# Mutating a nanobody against chymotrypsin inhibitor-2

Target, chymotrypsin inhibitor-2 from Pooideae: MSSVKKKPEGGNTDAAHHHSQKTEWPELVGKSVEEARKVILQDKPEARIIVLPLGTIVTMEYRIDRVRLFVDRLNTIAQVPRVG

Starting nanobody, numbered sequentially along the chain: QVQLVESGGGLVQPGGSLRLSCAASGFTFKDSQMNWYRQVPGQGLEWVTSIDEDGIPYYADSVKGRFTVSRDNPKSTVSLQMNSLKPEDTGVYYCMAAVFGDGVTLHWGQGTQVTVSS

Predicted complex (target, then binder):
């Protein structure tokens, strides 16, 4: 598991990592769903990943464990994946 | 070859019920995410519900409490029980599978018409 570092430089000497507080993956835009699932599950092992076509109208309901992946016609990530 | 075949649509009065079924073949059903979408006249394609590979359901706010999605992995079937139907539920209902394997592919059925009219 990797974590997104938000702490001040030089203040983190702990080699053990807690579960990531990462809530978005902008680096995954343009990647395959397979690659995105690997990265998301490494960062957030509890994630429930739901794949939807881009343009799907969804609810504003927030779920802390869900990450929706919106894909284009080539089945690549078309929108920044986010927890919710 | 992947096939999704919806059935169970029809004409029903407001307050009535229908049960839609989607029979799947050509892929490992238990590893798929299954979805229902609807095409409402004059509007875009609307997500209705999903059920993931672990059987966890998710619903659009407009149908929560009235619709129940379920899957039967041995029969390769996803079903949608629609209760307390409203005229606003009128549309063509499509089954969609997100199939995981060497990459992800999305597959759509032909659709089944649901008409809610007095």
């Amino acid at each position: 598991m990797s974590s997104v570092k938000k702490k001040p430089e030089g203040g983190n000497t702990d080699a053990a990592h807690h579960h990531s507080q990462k809530t978005e993956w902008p680096e995954l835009v343009g990647k395959s769903v397979e690659e995105a699932r690997k990265v998301i599950l490494q960062d957030k092992p509890e994630a429930r990943i739901i794949v939807l076509p881009l343009g799907t109208i969804v609810t504003m309901e927030y779920r802390i464990d869900r990450v929706r992946l919106f894909v284009d016609r080539l089945n690549t990530i078309a929108q920044v994946p986010r927890v919710g | 070859q992947v096939q999704l075949v919806e059935s169970g649509g029809g004409l029903v009065q407001p307050g009535g019920s229908l049960r839609l079924s989607c029979a799947a073949s050509g892929f490992t059903f238990k590893d798929s995410q299954m979805n229902w979408y609807r095409q409402v006249p004059g509007q875009g394609l609307e997500w209705v519900t999903s059920i993931d590979e672990d059987g966890i359901p998710y619903y659009a706010d407009s149908v929560k409490g009235r619709f129940t999605v379920s899957r039967d992995n041995p029969k390769s079937t996803v079903s949608l029980q629609m209760n307390s139907l409203k005229p606003e539920d009128t549309g063509v209902y499509y089954c969609m599978a997100a199939v995981f394997g060497d990459g992800v592919t999305l597959h759509w059925g032909q659709g089944t018409q649901v008409t809610v009219s007095s």

Every structure and outcome here reflects a model's prediction of the interface, not a laboratory measurement.

## Asn35Phe + Leu106Tyr

The binder's Asn35, in CDR1, grazes target Leu52, while Leu106, in CDR3, rests on target Pro53. The model says Asn35Phe + Leu106Tyr weakens the interface. It cannot place this candidate confidently; either aromatic ring may be too bulky.

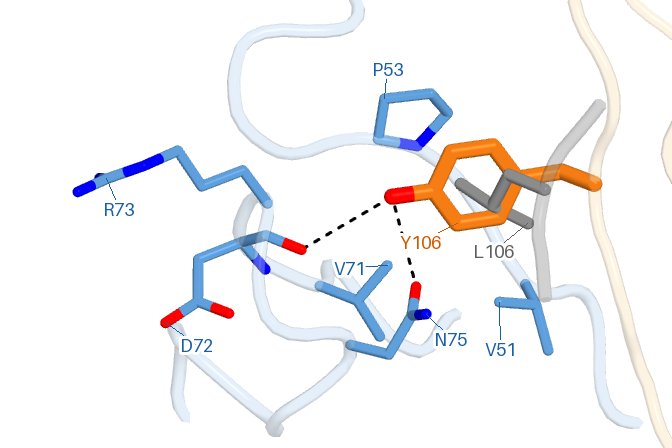
Leu106Tyr near target Val51, Pro53 and Val71, with the old side chain gray, the new one orange and target residues blue. In every panel, a dashed line is a polar contact in that particular model; only those that persist from model to model count as bonds in the text.

## Tyr58Gly + Gly103Thr

Consider Tyr58Gly + Gly103Thr. In CDR2, Tyr58 lies against target Ile50 and Arg63; in CDR3, Gly103 brushes target Glu34. Relative to the running best, still the starting design, predicted affinity is lowered. No reliable pose emerges, plausibly because glycine removes the ring's entire packing surface.

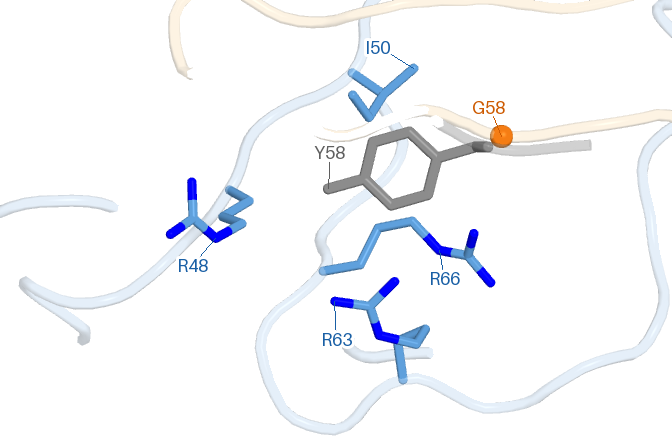
Tyr58Gly with target Arg48, Ile50, Arg63 and Arg66.

## Asp54Ser + Tyr58Val

Asp54, in CDR2, forms a salt bridge with target Arg48, beside the target Ile50 that Tyr58 covers. Asp54Ser + Tyr58Val yields a looser predicted binder. Its placement is uncertain, and losing the charge, the ring or both could be responsible.

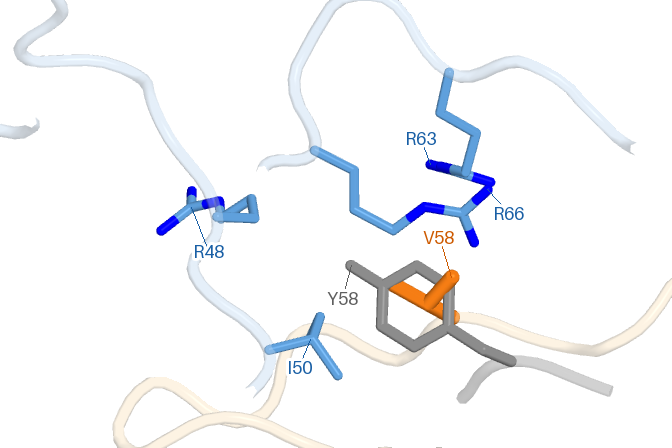
Tyr58Val with target Arg48, Ile50, Arg63 and Arg66.

## Asp52Asn + Tyr58Ile

Asp52, also in CDR2, makes a second salt bridge to target Arg48, and Tyr58 meets target Ile50 and Arg63. According to the model, Asp52Asn + Tyr58Ile weakens the interface. Again the pose is unresolved. Asparagine lacks the charge, and isoleucine, though hydrophobic, lacks tyrosine's broad, flat face.

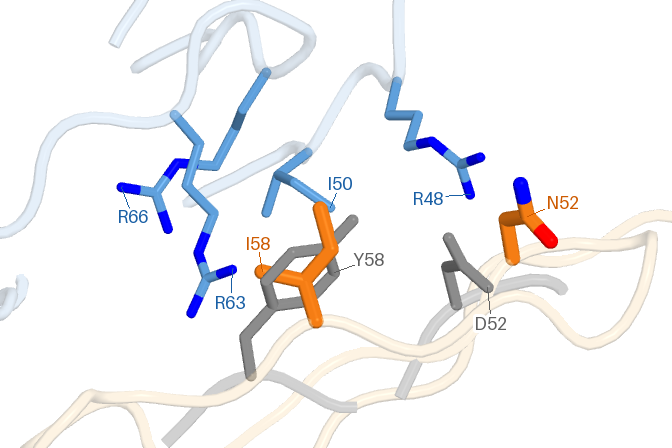
Tyr58Ile and Asp52Asn with target Arg48, Ile50 and Arg63.

## Asp52Leu + Leu106Gln

Take Asp52Leu + Leu106Gln, which replaces binder residues contacting target Arg48 and Pro53, respectively. Predicted affinity falls, and no dependable pose is found. Both mutations look mismatched, with a nonpolar group facing a charge and a polar group facing proline. The starting design remains the running best.

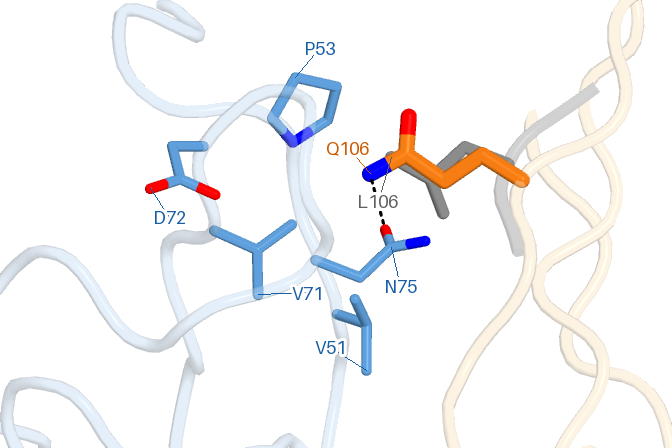
Leu106Gln with target Val51, Pro53 and Val71.

## Pro57Ile + Gly103Thr

Pro57, in CDR2, has no steady contact with the target, and Gly103 only skims target Glu34. Pro57Ile + Gly103Thr yields a far tighter predicted binder and becomes the running best.

Thr103 now packs against target Glu34, while Ile57 stays clear of the target. Elsewhere, the binder's Ser50 meets target Ile50, Tyr58 hydrogen-bonds to target Asp65, and Asp61 gains a backbone hydrogen bond to target Thr59, although Lys64 loses its salt bridge to target Glu61. Replacing proline may let CDR2 settle differently, but this candidate cannot separate the two mutations.

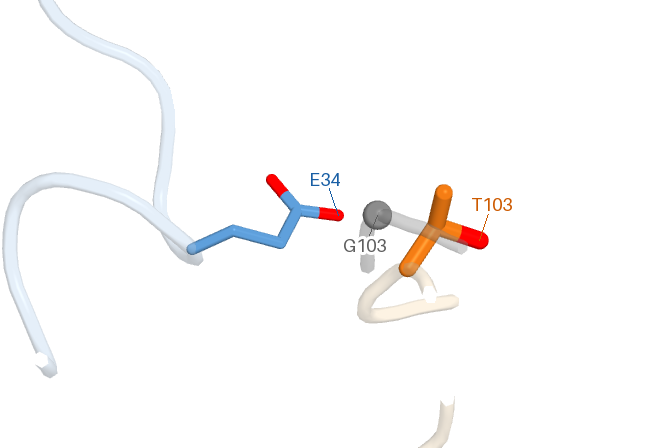
Gly103Thr beside target Glu34.

## Glu53Asp + Ile56Lys

In CDR2, Glu53 lightly contacts target Arg37, and Ile56 starts out packed against target Arg48. The model says Glu53Asp + Ile56Lys greatly weakens the interface. It offers no confident pose. Lysine may bring an unwelcome positive charge close to target Arg48.

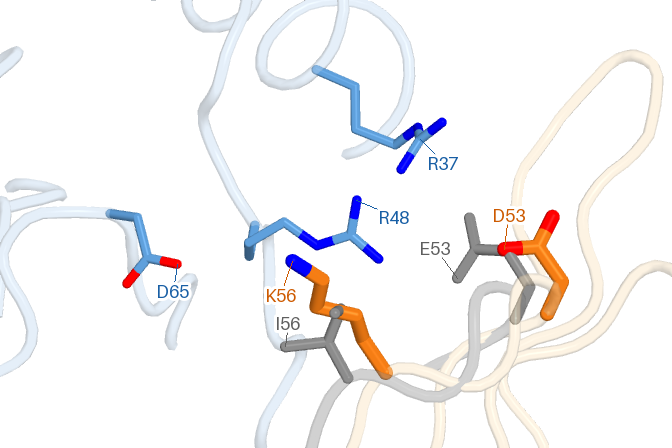
Ile56Lys and Glu53Asp with target Arg37, Arg48 and Asp65.

## Ser50Trp + Tyr58Leu

Consider Ser50Trp + Tyr58Leu, both in CDR2. Ser50 touches target Ile50, while Tyr58 now spans target Arg48, Ile50, Arg63, Asp65 and Arg66. Relative to the running best, predicted affinity is lowered.

Trp50 reaches target Arg48 and Ile50. Leu58 keeps most of tyrosine's neighbors but loses target Asp65, having no hydroxyl for the hydrogen bond. The binder's Tyr37 and Trp47 gain contacts, but Gln33 gives up its hydrogen bonds to the backbone of target Ile49 and Val51. Either mutation could account for the decline.

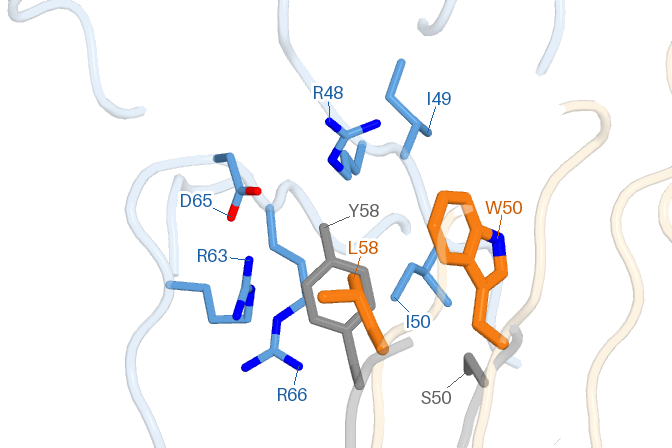
Tyr58Leu and Ser50Trp with target Arg48, Ile50, Arg63 and Asp65.

## Ser50Trp

Here the binder's Ser50, a small residue against target Ile50, changes alone. Ser50Trp yields a tighter predicted binder and is carried forward.

The indole covers both target Ile50 and Arg48, which probably outweighs the contacts lost by the binder's Gln33 and Ile56. This also isolates Tyr58Leu as the liability in the previous candidate: with Trp50 present, tyrosine is favored over leucine.

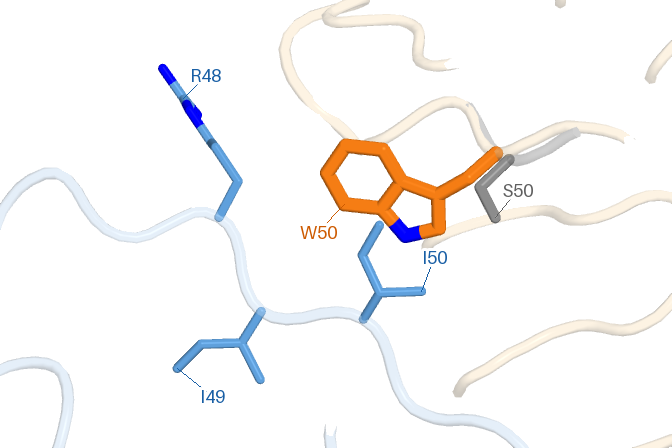
Ser50Trp with target Arg48, Ile49 and Ile50.

## Val104Tyr + Leu106Arg

In CDR3, Val104 nestles against target Val33 and Glu34, and Leu106 now sits on target Val51. The model finds that Val104Tyr + Leu106Arg sharply weakens the interface, leaving the pose in doubt. Tyrosine may crowd the target's helix, and arginine puts a charge on a nonpolar patch.

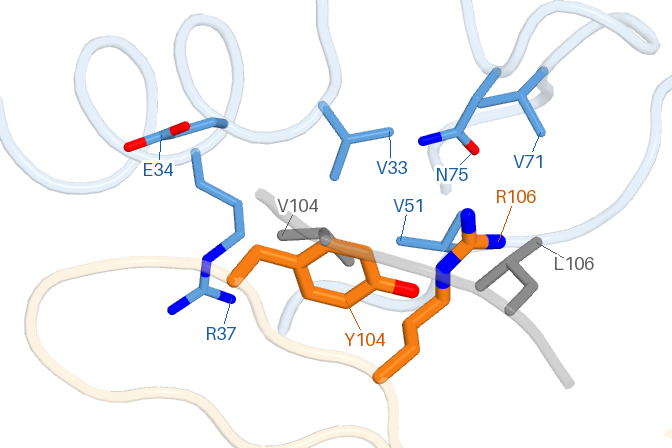
Val104Tyr and Leu106Arg with target Val33, Glu34 and Val51.

## Asp52Leu + Phe100Leu

Take Asp52Leu + Phe100Leu. Asp52 pairs with target Arg48, and Phe100, in CDR3, lies against target Arg37. Predicted affinity drops far below that of the running best.

Leu52 packs on target Arg48 and Ile50 but cannot form a salt bridge, and Leu100 scarcely reaches target Arg37. The binder's Trp50 and Tyr58 also lose target Arg48. Both arginines thus lose suitable partners, a likely cost that cannot be divided between the mutations.

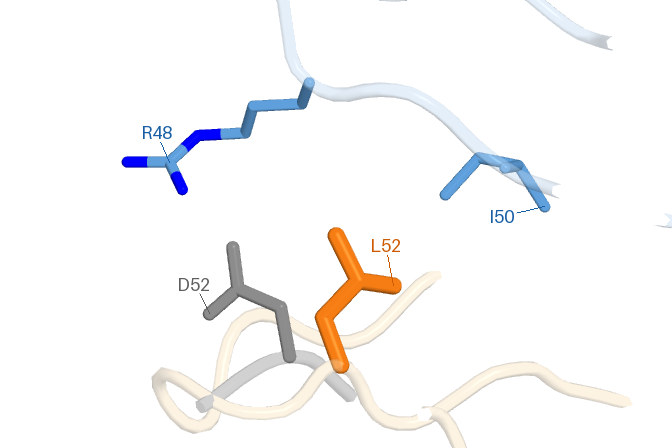
Asp52Leu with target Arg48 and Ile50.

## Gly101Arg + Leu106Phe

Gly101, in CDR3, makes no lasting target contact, while Leu106 leans on target Val51. Gly101Arg + Leu106Phe yields a much looser predicted binder.

Arg101 finds no partner. Phe106 spreads over target Val51, Leu52, Pro53 and Val71, but framework residues Tyr37 and Trp108 lose target Pro53. The contacts do not readily explain so large a drop. The ring may displace the framework, or the loop may need glycine's flexibility.

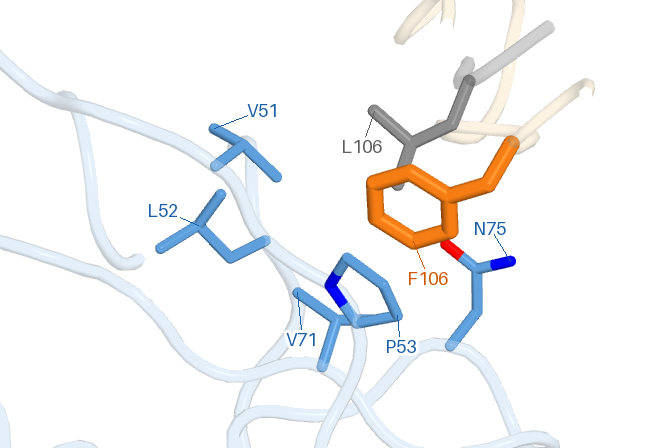
Leu106Phe with target Val51, Leu52, Pro53 and Val71.

## Glu53Asp + Thr103Lys

Glu53 grazes target Arg37, and Thr103 now only brushes target Glu34. The model says Glu53Asp + Thr103Lys strengthens the interface, making this the running best.

Asp53 has no steady contact, Lys103 packs against target Glu34, and the binder's Ile56 regains target Arg48. Lysine's length and positive charge plausibly suit the glutamate, though no salt bridge appears and neither mutation is tested alone. Since Asp53 is tolerated here, Ile56Lys looks the likelier cause of the earlier loss.

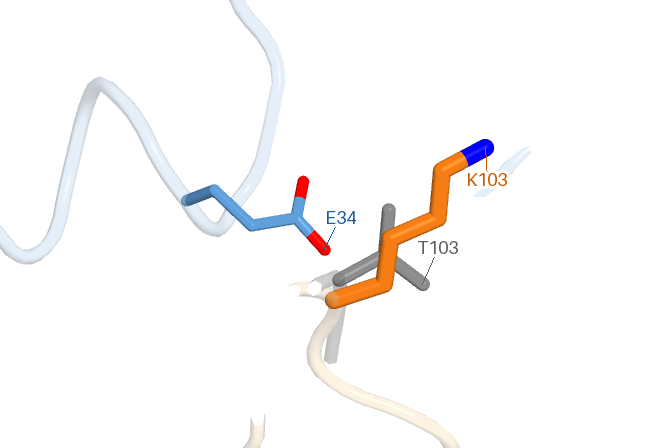
Thr103Lys beside target Glu34.

## Asp52Gly

Consider Asp52Gly, which removes a binder side chain salt-bridged to target Arg48. Relative to the running best, predicted affinity is greatly lowered.

Gly52 makes no steady contact, and the framework's Ala60 and Asp61 also lose their hold on target Thr59 and Glu61. The aspartate may help position this whole side of the binder.

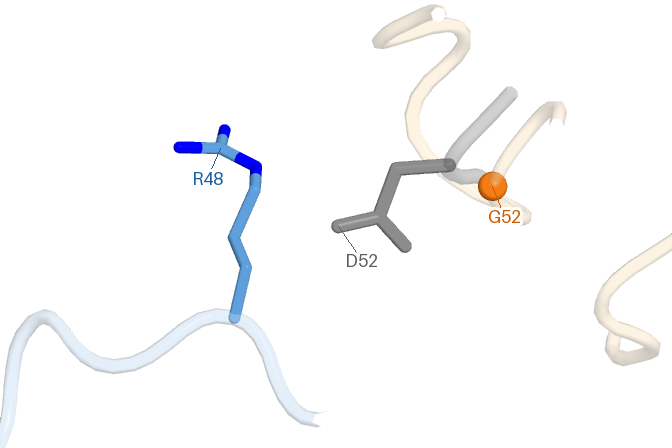
Asp52Gly beside target Arg48.

## Asp52Asn

This mutation keeps the shape of the binder's Asp52 but removes the charge it presents to target Arg48. Asp52Asn yields a looser predicted binder.

Asn52 makes only glancing contact with the arginine, suggesting that the charge itself matters. The loss is smaller than with glycine, so the side chain's shape probably contributes too.

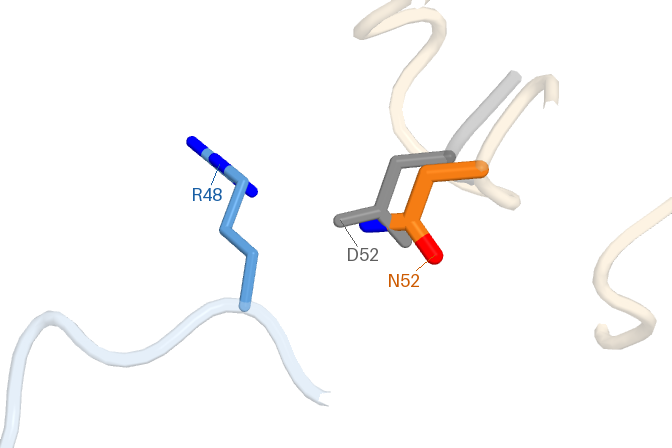
Asp52Asn beside target Arg48.

## Ile57Ala

The binder's Ile57 has no consistent contact with the target. The model says Ile57Ala severely weakens the interface, and it can no longer settle on a pose. Direct contacts cannot explain this. Isoleucine's branched bulk may support the shape of CDR2, which suggests that the earlier gain involved more than simply removing proline.

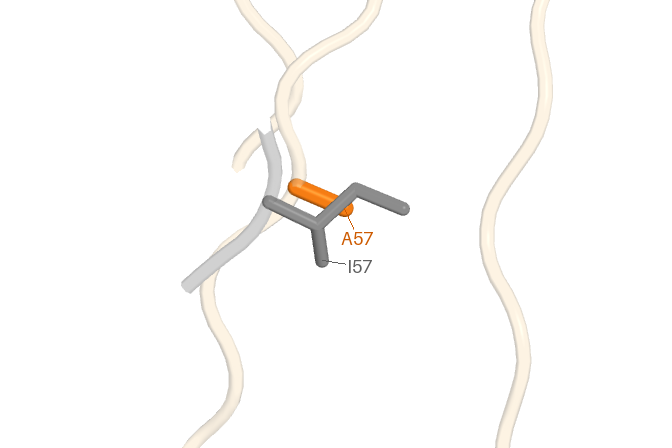
Ile57Ala, with no target residue near enough to be drawn.

## Tyr58Asp + Val104Ile

Finally, take Tyr58Asp + Val104Ile. Tyr58 covers target Arg48, Ile50, Arg63 and Arg66. Val104 packs on target Val33 and Glu34, with backbone hydrogen bonds to target Glu34 and Asn75. Predicted affinity falls steeply, and no trustworthy pose remains. Even among arginines, a negative charge may be no substitute for the ring, though the larger Ile104 could also be at fault.

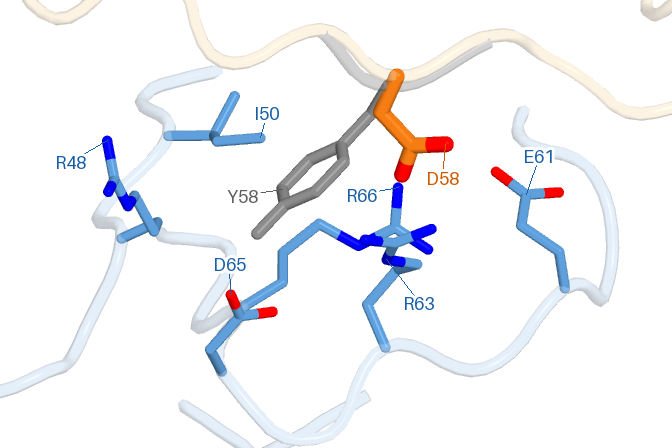
Tyr58Asp, laid onto the earlier design's pose, with target Arg48, Ile50, Arg63 and Arg66.

## The resulting design

The best design overall carries Ser50Trp + Glu53Asp + Pro57Ile + Gly103Lys. It is predicted to bind far better than the start, with a confidently modelled interface.

Final sequence: QVQLVESGGGLVQPGGSLRLSCAASGFTFKDSQMNWYRQVPGQGLEWVTWIDDDGIIYYADSVKGRFTVSRDNPKSTVSLQMNSLKPEDTGVYYCMAAVFGDKVTLHWGQGTQVTVSS

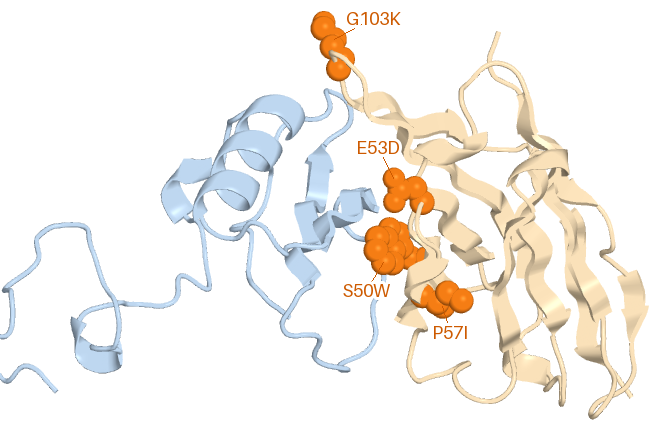
The whole final complex, with the target pale blue, the binder pale orange and side chains that differ from the start as orange spheres.

## What this target wants

The predictions favor surrounding the target's Arg48 and Ile50, on one strand, with acidic and aromatic groups. The binder's Asp52 and Asp54 supply salt bridges, Trp50 and Tyr58 supply broad rings, and Ile56 adds nonpolar packing. Single changes support Asp52, Trp50 and Tyr58, along with Ile57, which seems to act indirectly.

At the target's helix, the favored binder places aromatic Phe100 on Arg37, long, positive Lys103 on Glu34 and compact Val104 on Val33, though this evidence comes from paired mutations. Its Leu106, Tyr37, Trp47 and Trp108 cover the nonpolar stretch from target Val51 to Pro53, while framework residues 45 and 47 make backbone hydrogen bonds with target Ile57.

The predictions argue against neutralizing the binder's Asp52 or shrinking Ile57 or Tyr58. More tentatively, they disfavor a positive charge at binder position 56, larger residues at 104, and aromatic, polar or charged replacements for Leu106.